The target was tRNA (guanine-N(1)-)-methyltransferase from Protochlamydia amoebophila.

Target sequence: MIVDILSLFPGYFKGPFDESILKRAQEKGLLTIRLTDIRDFADNRFHRVDDRPYGGGPGMVMMPQPVTMAIQHVKTPEAKVIYLSPQGRTLNAVKCRQLALEKHLILLCGHYEGIDQRVLDEEVDEEISIGDYVLTNGCLAAIVLLDAFSRFIPGVLGHPSAAAEDSFEGGLLDYPHYTRPEVFQGCSVPNVLLSGNHQEIAKWRHEQALKKTQEIRPDLLA

Starting binder sequence: FDLDGFEREQLSKISPSGAKNERERMLIERFAKRMEKIIRRMRAAEKRGDTEGLKELRAKAEKTLKDYEKALAELRQ

Co-folded model of the target and the binder:
Amino acid sequence: MIVDILSLFPGYFKGPFDESILKRAQEKGLLTIRLTDIRDFADNRFHRVDDRPYGGGPGMVMMPQPVTMAIQHVKTPEAKVIYLSPQGRTLNAVKCRQLALEKHLILLCGHYEGIDQRVLDEEVDEEISIGDYVLTNGCLAAIVLLDAFSRFIPGVLGHPSAAAEDSFEGGLLDYPHYTRPEVFQGCSVPNVLLSGNHQEIAKWRHEQALKKTQEIRPDLLA
Amino acid sequence: FDLDGFEREQLSKISPSGAKNERERMLIERFAKRMEKIIRRMRAAEKRGDTEGLKELRAKAEKTLKDYEKALAELRQ
Repeated sequence: MIVDILSLFPGYFKGPFDESILKRAQEKGLLTIRLTDIRDFADNRFHRVDDRPYGGGPGMVMMPQPVTMAIQHVKTPEAKVIYLSPQGRTLNAVKCRQLALEKHLILLCGHYEGIDQRVLDEEVDEEISIGDYVLTNGCLAAIVLLDAFSRFIPGVLGHPSAAAEDSFEGGLLDYPHYTRPEVFQGCSVPNVLLSGNHQEIAKWRHEQALKKTQEIRPDLLA
Repeated sequence: FDLDGFEREQLSKISPSGAKNERERMLIERFAKRMEKIIRRMRAAEKRGDTEGLKELRAKAEKTLKDYEKALAELRQ
């Protein structure tokens, strides 16, 4: 998979992709990350990428020309263009699995108050949010998105079913986990987990996941 | 120019046989939405009498179909 990240701050992406699973995915050729500075596509003498919004209002808006040119520079027929925005649909595991099947993703990071709507209308296939809050810019959201979906890229995890066993895959929060020692500070591991009865363990895990989901995230059960 | 006929022809070409797998389904849905956006802009251009805009949008629709056919062929290899 090729991922092109378009931003005003390519420096945001130094480090996050250089560790552990994401580093290994790139070393295996499963994932190639390319960084593009949108400023390089401004056609004016001062490389201006922002201007005042029509109709007034606070702050600045990213101009359509440099953003459009940056997208077109990296775009292929198979590419999907994603804009990271709090106005997008909230990222979930279903979306992450879908994105992991793409051959080419273009991640557009918003800056200032946003991007001229004509770019979103013409060049963007989908807007994705990482939650109901506003960040200083879209670069952190792009990092979260890439980290979240990359686990579903075939061969990134050591076992093909490992991502399928994650939270949110079955619509439930995760079940509680225990490890050694069997007793810690007077608290014991639940006896069902010590029983060796895999049917009872699976039933207990499902009940715990369902109970937690009903308490914390009842919206996942609608 | 028959915009209703053009719309039916273009959209039928994007999903003529349906998807064989999830990757094809995702590609078909993406290109159908792109084509629908172009056709909406063509209808707006036609309503305001913008013949040059309509020509440009028609060329964009034809390129979008070519890009779809290329991307689909690549998936099936």

All structures and binding effects described here were predicted, not measured.

## Variant 1: K37N+D67F+A71Y

In the starting binder, the first parent, K37 on helix 2 grazed target L120, D121 and V124. On helix 3, D67 rested against target P77, and A71 against both P77 and E78. This variant shortened the lysine to asparagine and made both helix 3 residues aromatic.

Predicted affinity was far lower, and the parent was kept. The complex could not be modelled reliably, so there were no new contacts to interpret. Two large rings may have crowded the target's P77 loop, but the loss could not be assigned to any one replacement.

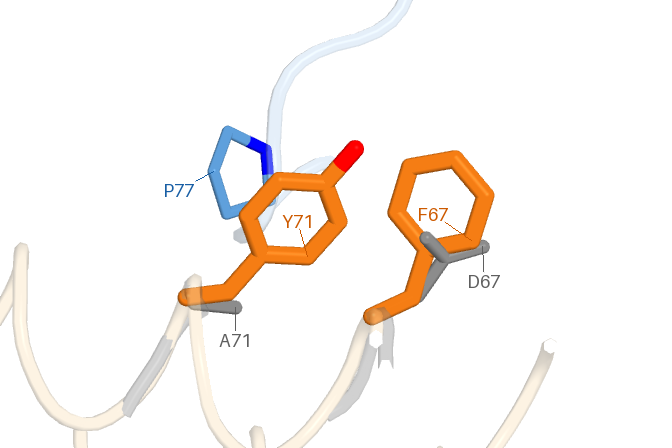
A71Y and D67F are shown near target P77, with the parent laid onto the variant's pose, old side chains in gray, new ones in orange and the target in blue. Only one of the repeated predictions is pictured each time, with dashes for its possible hydrogen bonds; a bond that most other predictions lack is treated as absent in the text.

## Variant 2: K70E

Binder K70, on helix 3, made only glancing contact with target P77, and glutamate reversed its charge.

Computed binding was essentially unchanged, so the replacement was not adopted. E70 lay more fully against P77, and elsewhere binder R41 gained a salt bridge to target D121. Proline has no charge to pair with, which may explain why the sign at position 70 mattered little.

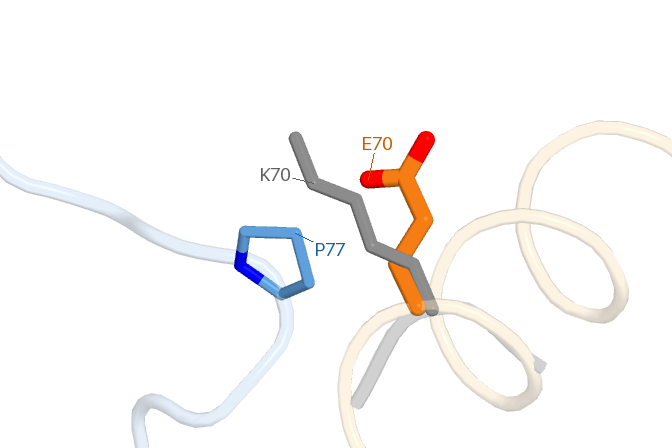
K70E is shown beside target P77.

## Variant 3: R30K

R30, on binder helix 2, formed a salt bridge with target E102 and a hydrogen bond to the backbone of target E78. It also lay against target D125 and the like-charged K80. Lysine preserved the positive charge on a shorter side chain.

The variant was predicted to bind more weakly and was dropped. No dependable binding geometry emerged for it. Charge alone was apparently insufficient here: arginine's broad guanidinium group can donate hydrogen bonds in several directions, and a lysine amine probably could not span the same partners.

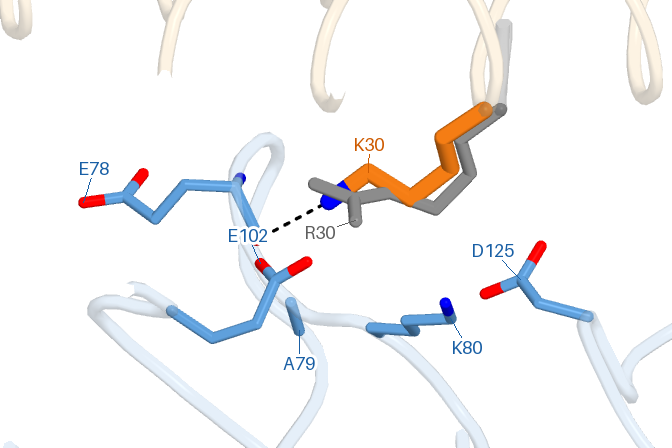
R30K is shown among target E78, A79, K80, E102 and D125.

## Variant 4: K37R

Arginine replaced binder K37, the helix 2 lysine that lightly brushed target L120, D121 and V124.

Predicted affinity stayed about level, and the parent was retained. R37 hydrogen-bonded to the backbone of target V124 and D125, and binder R41 added a salt bridge to target D121. On helix 3, however, D67 lost contact with target P77, while E74 lost its backbone hydrogen bond to target K103 and approached the like-charged target E78. Gains on one helix may have been offset by losses on the other.

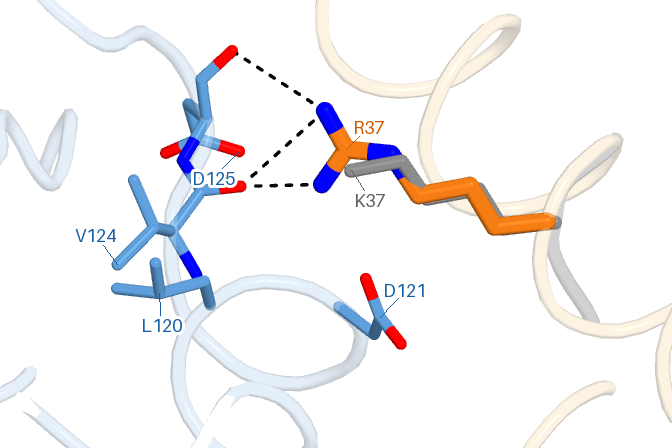
K37R is shown with target L120, D121, V124 and D125.

## Variant 5: E46Q

Binder E46, on helix 2, had no persistent contact with the target. Glutamine removed its charge while keeping its size.

The calculation favored neither version, and E46 remained. Q46 also stayed off the interface. Binder R41 engaged target D121 through a salt bridge and a hydrogen bond to its backbone, while binder E74 and L75 lost contacts with target K103. Nothing at position 46 directly explained these shifts.

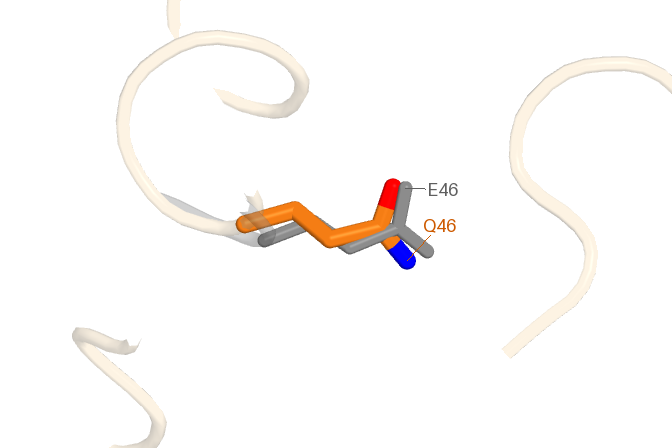
E46Q is shown with no target residue near enough to be drawn.

## Variant 6: E74S

Near the end of binder helix 3, E74 used its backbone to hydrogen-bond with target K103. Its long acidic side chain was replaced by a small, neutral serine.

Computed binding went up, and this variant became the parent. S74 kept the backbone bond and added a side-chain hydrogen bond to K103. The short hydroxyl probably suited the spacing better than glutamate, and removing a negative charge near target E78 may also have helped.

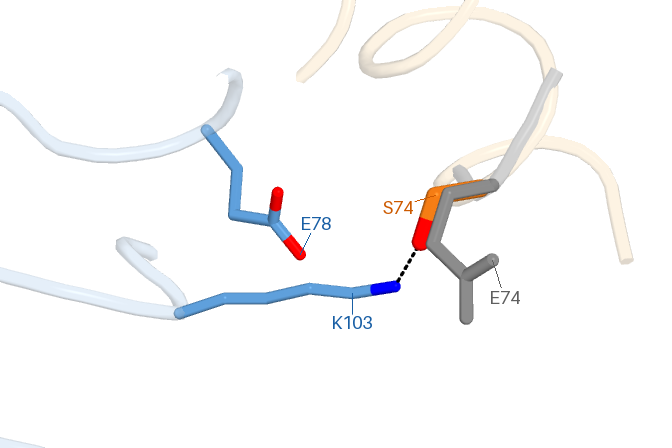
E74S is shown with target E78 and K103.

## Variant 7: F31Y

F31, on binder helix 2, only just reached target P77. Tyrosine kept the aromatic ring and put a hydroxyl at its tip.

This variant was predicted to bind more tightly, so Y31 was carried forward alongside S74. The tyrosine formed a hydrogen bond to the backbone of target P77. The likely advantage was that a ring already pointing toward the loop could now donate to a carbonyl there, with little change in shape.

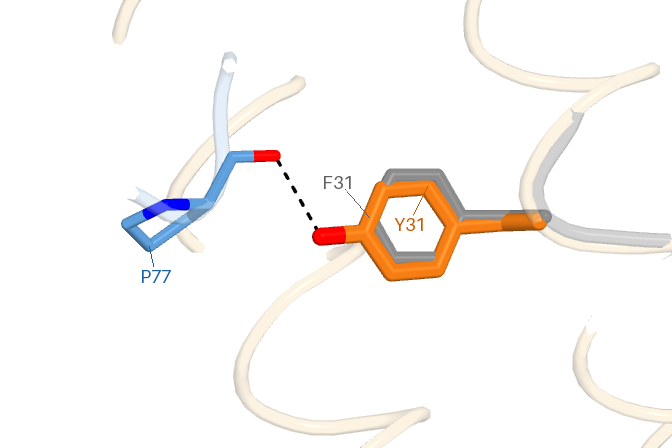
F31Y is shown next to target P77.

## Variant 8: A71G

Binder A71, on helix 3, sat against target P77 and E78. Glycine took away its methyl group.

Predicted affinity hardly moved, and the parent stayed in place. G71 only skimmed those two residues, but binder L27 now met E78 and binder Y31 settled against P77. Meanwhile, binder R23, R41 and D67 lost close packing with target L101, E122 and P77, respectively. The extra room seemed to redistribute contact without a net benefit.

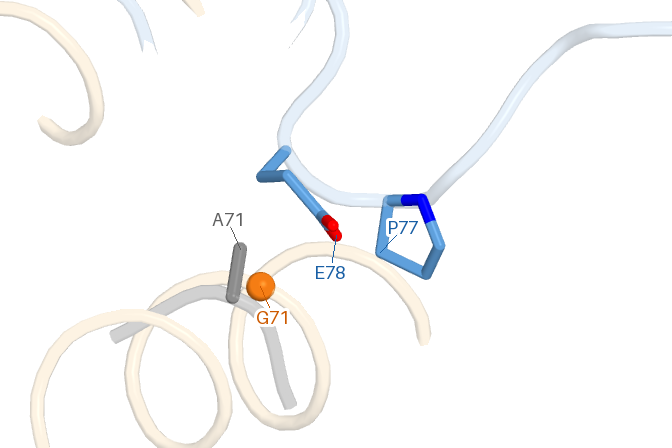
A71G is shown facing target P77 and E78.

## Variant 9: M26I+K37R+E52A

On the parent's helix 2, M26 lay across target Q98, L101 and E102, and K37 now hydrogen-bonded to the backbone of target D121. E52, on helix 3, had no lasting target contact. They became isoleucine, arginine and alanine, respectively.

Together the replacements left computed binding about the same, and none was kept. I26 reached only Q98, R37 retained the hydrogen bond and added packing against D121, and A52 stayed clear of the target. The salt bridge from binder K60 to target E122 disappeared. A shorter, branched hydrophobic residue thus seemed tolerable at position 26, although the accompanying replacements could have masked a cost.

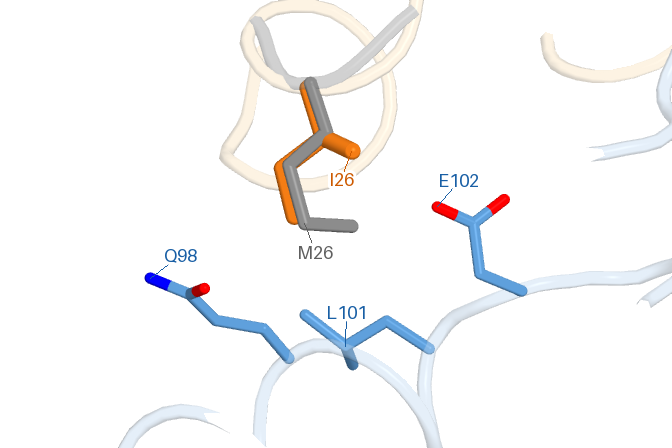
M26I is shown with target Q98, L101 and E102.

## Variant 10: E9F+Q10M+K70E

E9 and Q10, on binder helix 1, had no regular partners on the target and were both made hydrophobic. K70 on helix 3, which in this parent leaned on target P77, again became glutamate.

The combination was expected to neither enhance nor reduce affinity and was set aside. F9 and M10 did not engage the target, and E70 maintained the contact with P77. Packing was lost between binder R23 and target L101, and between binder S74 and target E78. The added hydrophobic surface presumably contributed little because it lay outside the interface.

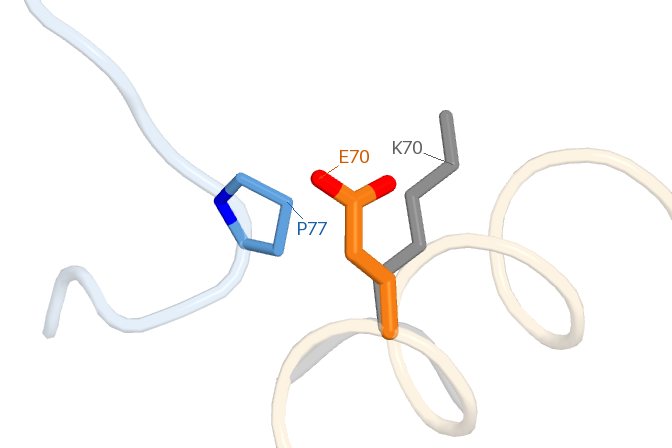
The K70E replacement is shown alongside target P77.

## Variant 11: R23M+M26N+K60N

On binder helix 2, R23 rested against target L101 and hydrogen-bonded to its backbone, while M26 covered target Q98, L101 and E102. On helix 3, K60 formed a salt bridge with target E122. The arginine became methionine, and the other two became asparagine.

Computed binding went down sharply, and the parent was kept. M23 still touched L101 but lacked the hydrogen bond, N26 kept only a faint contact with E102, and N60 no longer engaged the target. Binder S74 also lost its side-chain bond to target K103 and its packing against target E78.

No replacement was isolated here. Variant 9 had lost the K60 salt bridge without an overall penalty, which suggested that the weakened hold around L101, or the accumulation of losses, mattered more than that bridge alone.

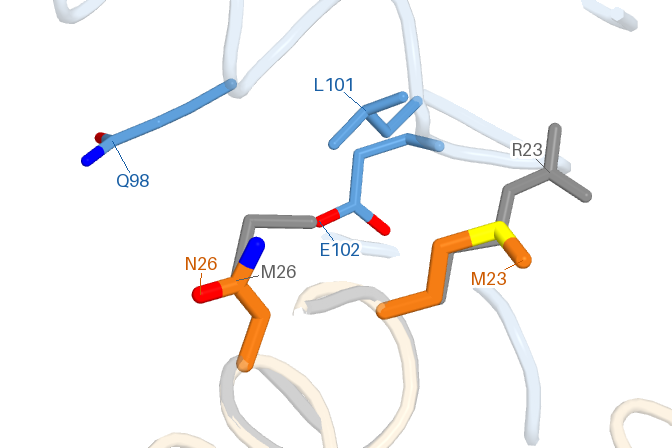
M26N and R23M are shown with target Q98, L101 and E102.

## Variant 12: E52K+E56L+A71G

All three positions lay on binder helix 3. E52 and E56, neither in sustained contact with the target, became lysine and leucine. A71, adjoining target P77 and E78, was again trimmed to glycine.

Predicted affinity was slightly higher, and all three replacements entered the parent. K52 and L56 stayed off the interface. As in variant 8, G71 scarcely met the loop, while binder L27 and Y31 closed against target E78 and P77. Binder R23, D67 and S74 lost packing with target L101, P77 and E78, respectively.

Because A71G alone had been neutral, the small gain probably involved one or both of the other replacements. A less negative binder might suit a site rich in acidic residues, but the contacts did not establish a cause.

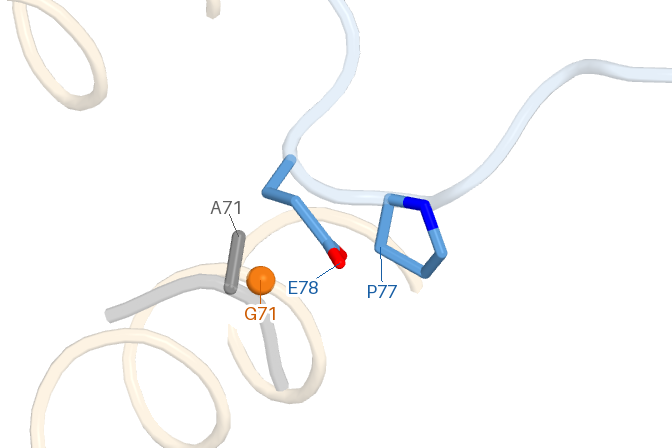
The A71G replacement is shown near target P77 and E78.

## Variant 13: K70L

Binder K70 still lay against target P77 from helix 3. Leucine offered a purely hydrophobic side chain in its place.

The calculation showed no real preference, and lysine stayed. L70 made the same contact, with no changes elsewhere. Lysine, glutamate and leucine had now performed alike, suggesting that the aliphatic part of each was enough to meet the proline ring.

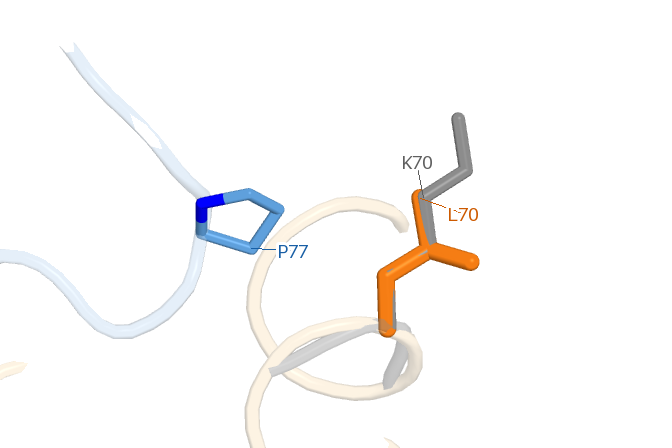
K70L is shown beside target P77.

## Variant 14: G71Y

G71, on binder helix 3, was only in marginal contact with target P77 and E78. Tyrosine introduced a large aromatic side chain there.

The replacement was strongly disfavored by the calculation and was discarded. Y71 did press against P77 and E78, and binder R23, K37 and D67 regained contacts with target L101, D121 and P77, respectively. However, binder R30 lost its hydrogen bond to the E78 backbone, and binder L27 and Y31 lost their packing against the same loop. The ring probably wedged the loop away from helix 2, a reading also consistent with variant 1, which contained Y71.

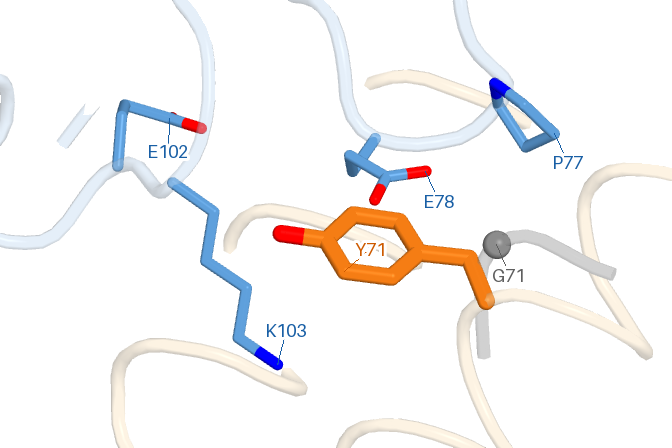
G71Y is shown with target P77, E78, E102 and K103.

## The resulting design

The best design was variant 12, which differed from the start by F31Y+E52K+E56L+A71G+E74S. It was predicted to bind far more tightly than the starting binder, with moderate confidence in the modelled interface.

Final binder sequence: FDLDGFEREQLSKISPSGAKNERERMLIERYAKRMEKIIRRMRAAEKRGDTKGLKLLRAKAEKTLKDYEKGLASLRQ

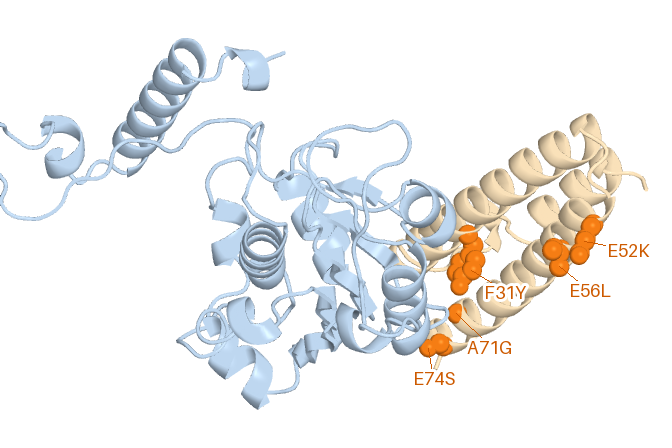
The whole final complex is shown with the target in pale blue, the binder in pale orange and the side chains that differ from the start as orange spheres.

## What the predictions favored

Binder helix 2 carried most of the interface. The predictions favored arginine over lysine at position 30, linking target E78 and E102, and tyrosine over phenylalanine at 31, bonding to the target's P77 backbone. Around target L101 they favored keeping R23 together with a hydrophobic residue at 26. Binder R34 and R41 paired with target D125 and E122, although neither was ever replaced. On helix 3, K60 also paired with E122, while the calculation preferred serine to glutamate at 74, beside target K103, and a small residue, alanine or glycine, at 71.

Binder position 70 tolerated varied chemistry, and 37 accepted lysine or arginine. The changes to avoid, by these predictions, were a bulky ring at 71, lysine at 30, and stripping the contacts of 23, 26 and 60 together. Added contacts often failed to raise computed binding, and the clearest gains came from well-placed hydroxyl groups that added a hydrogen bond while leaving the existing contacts intact.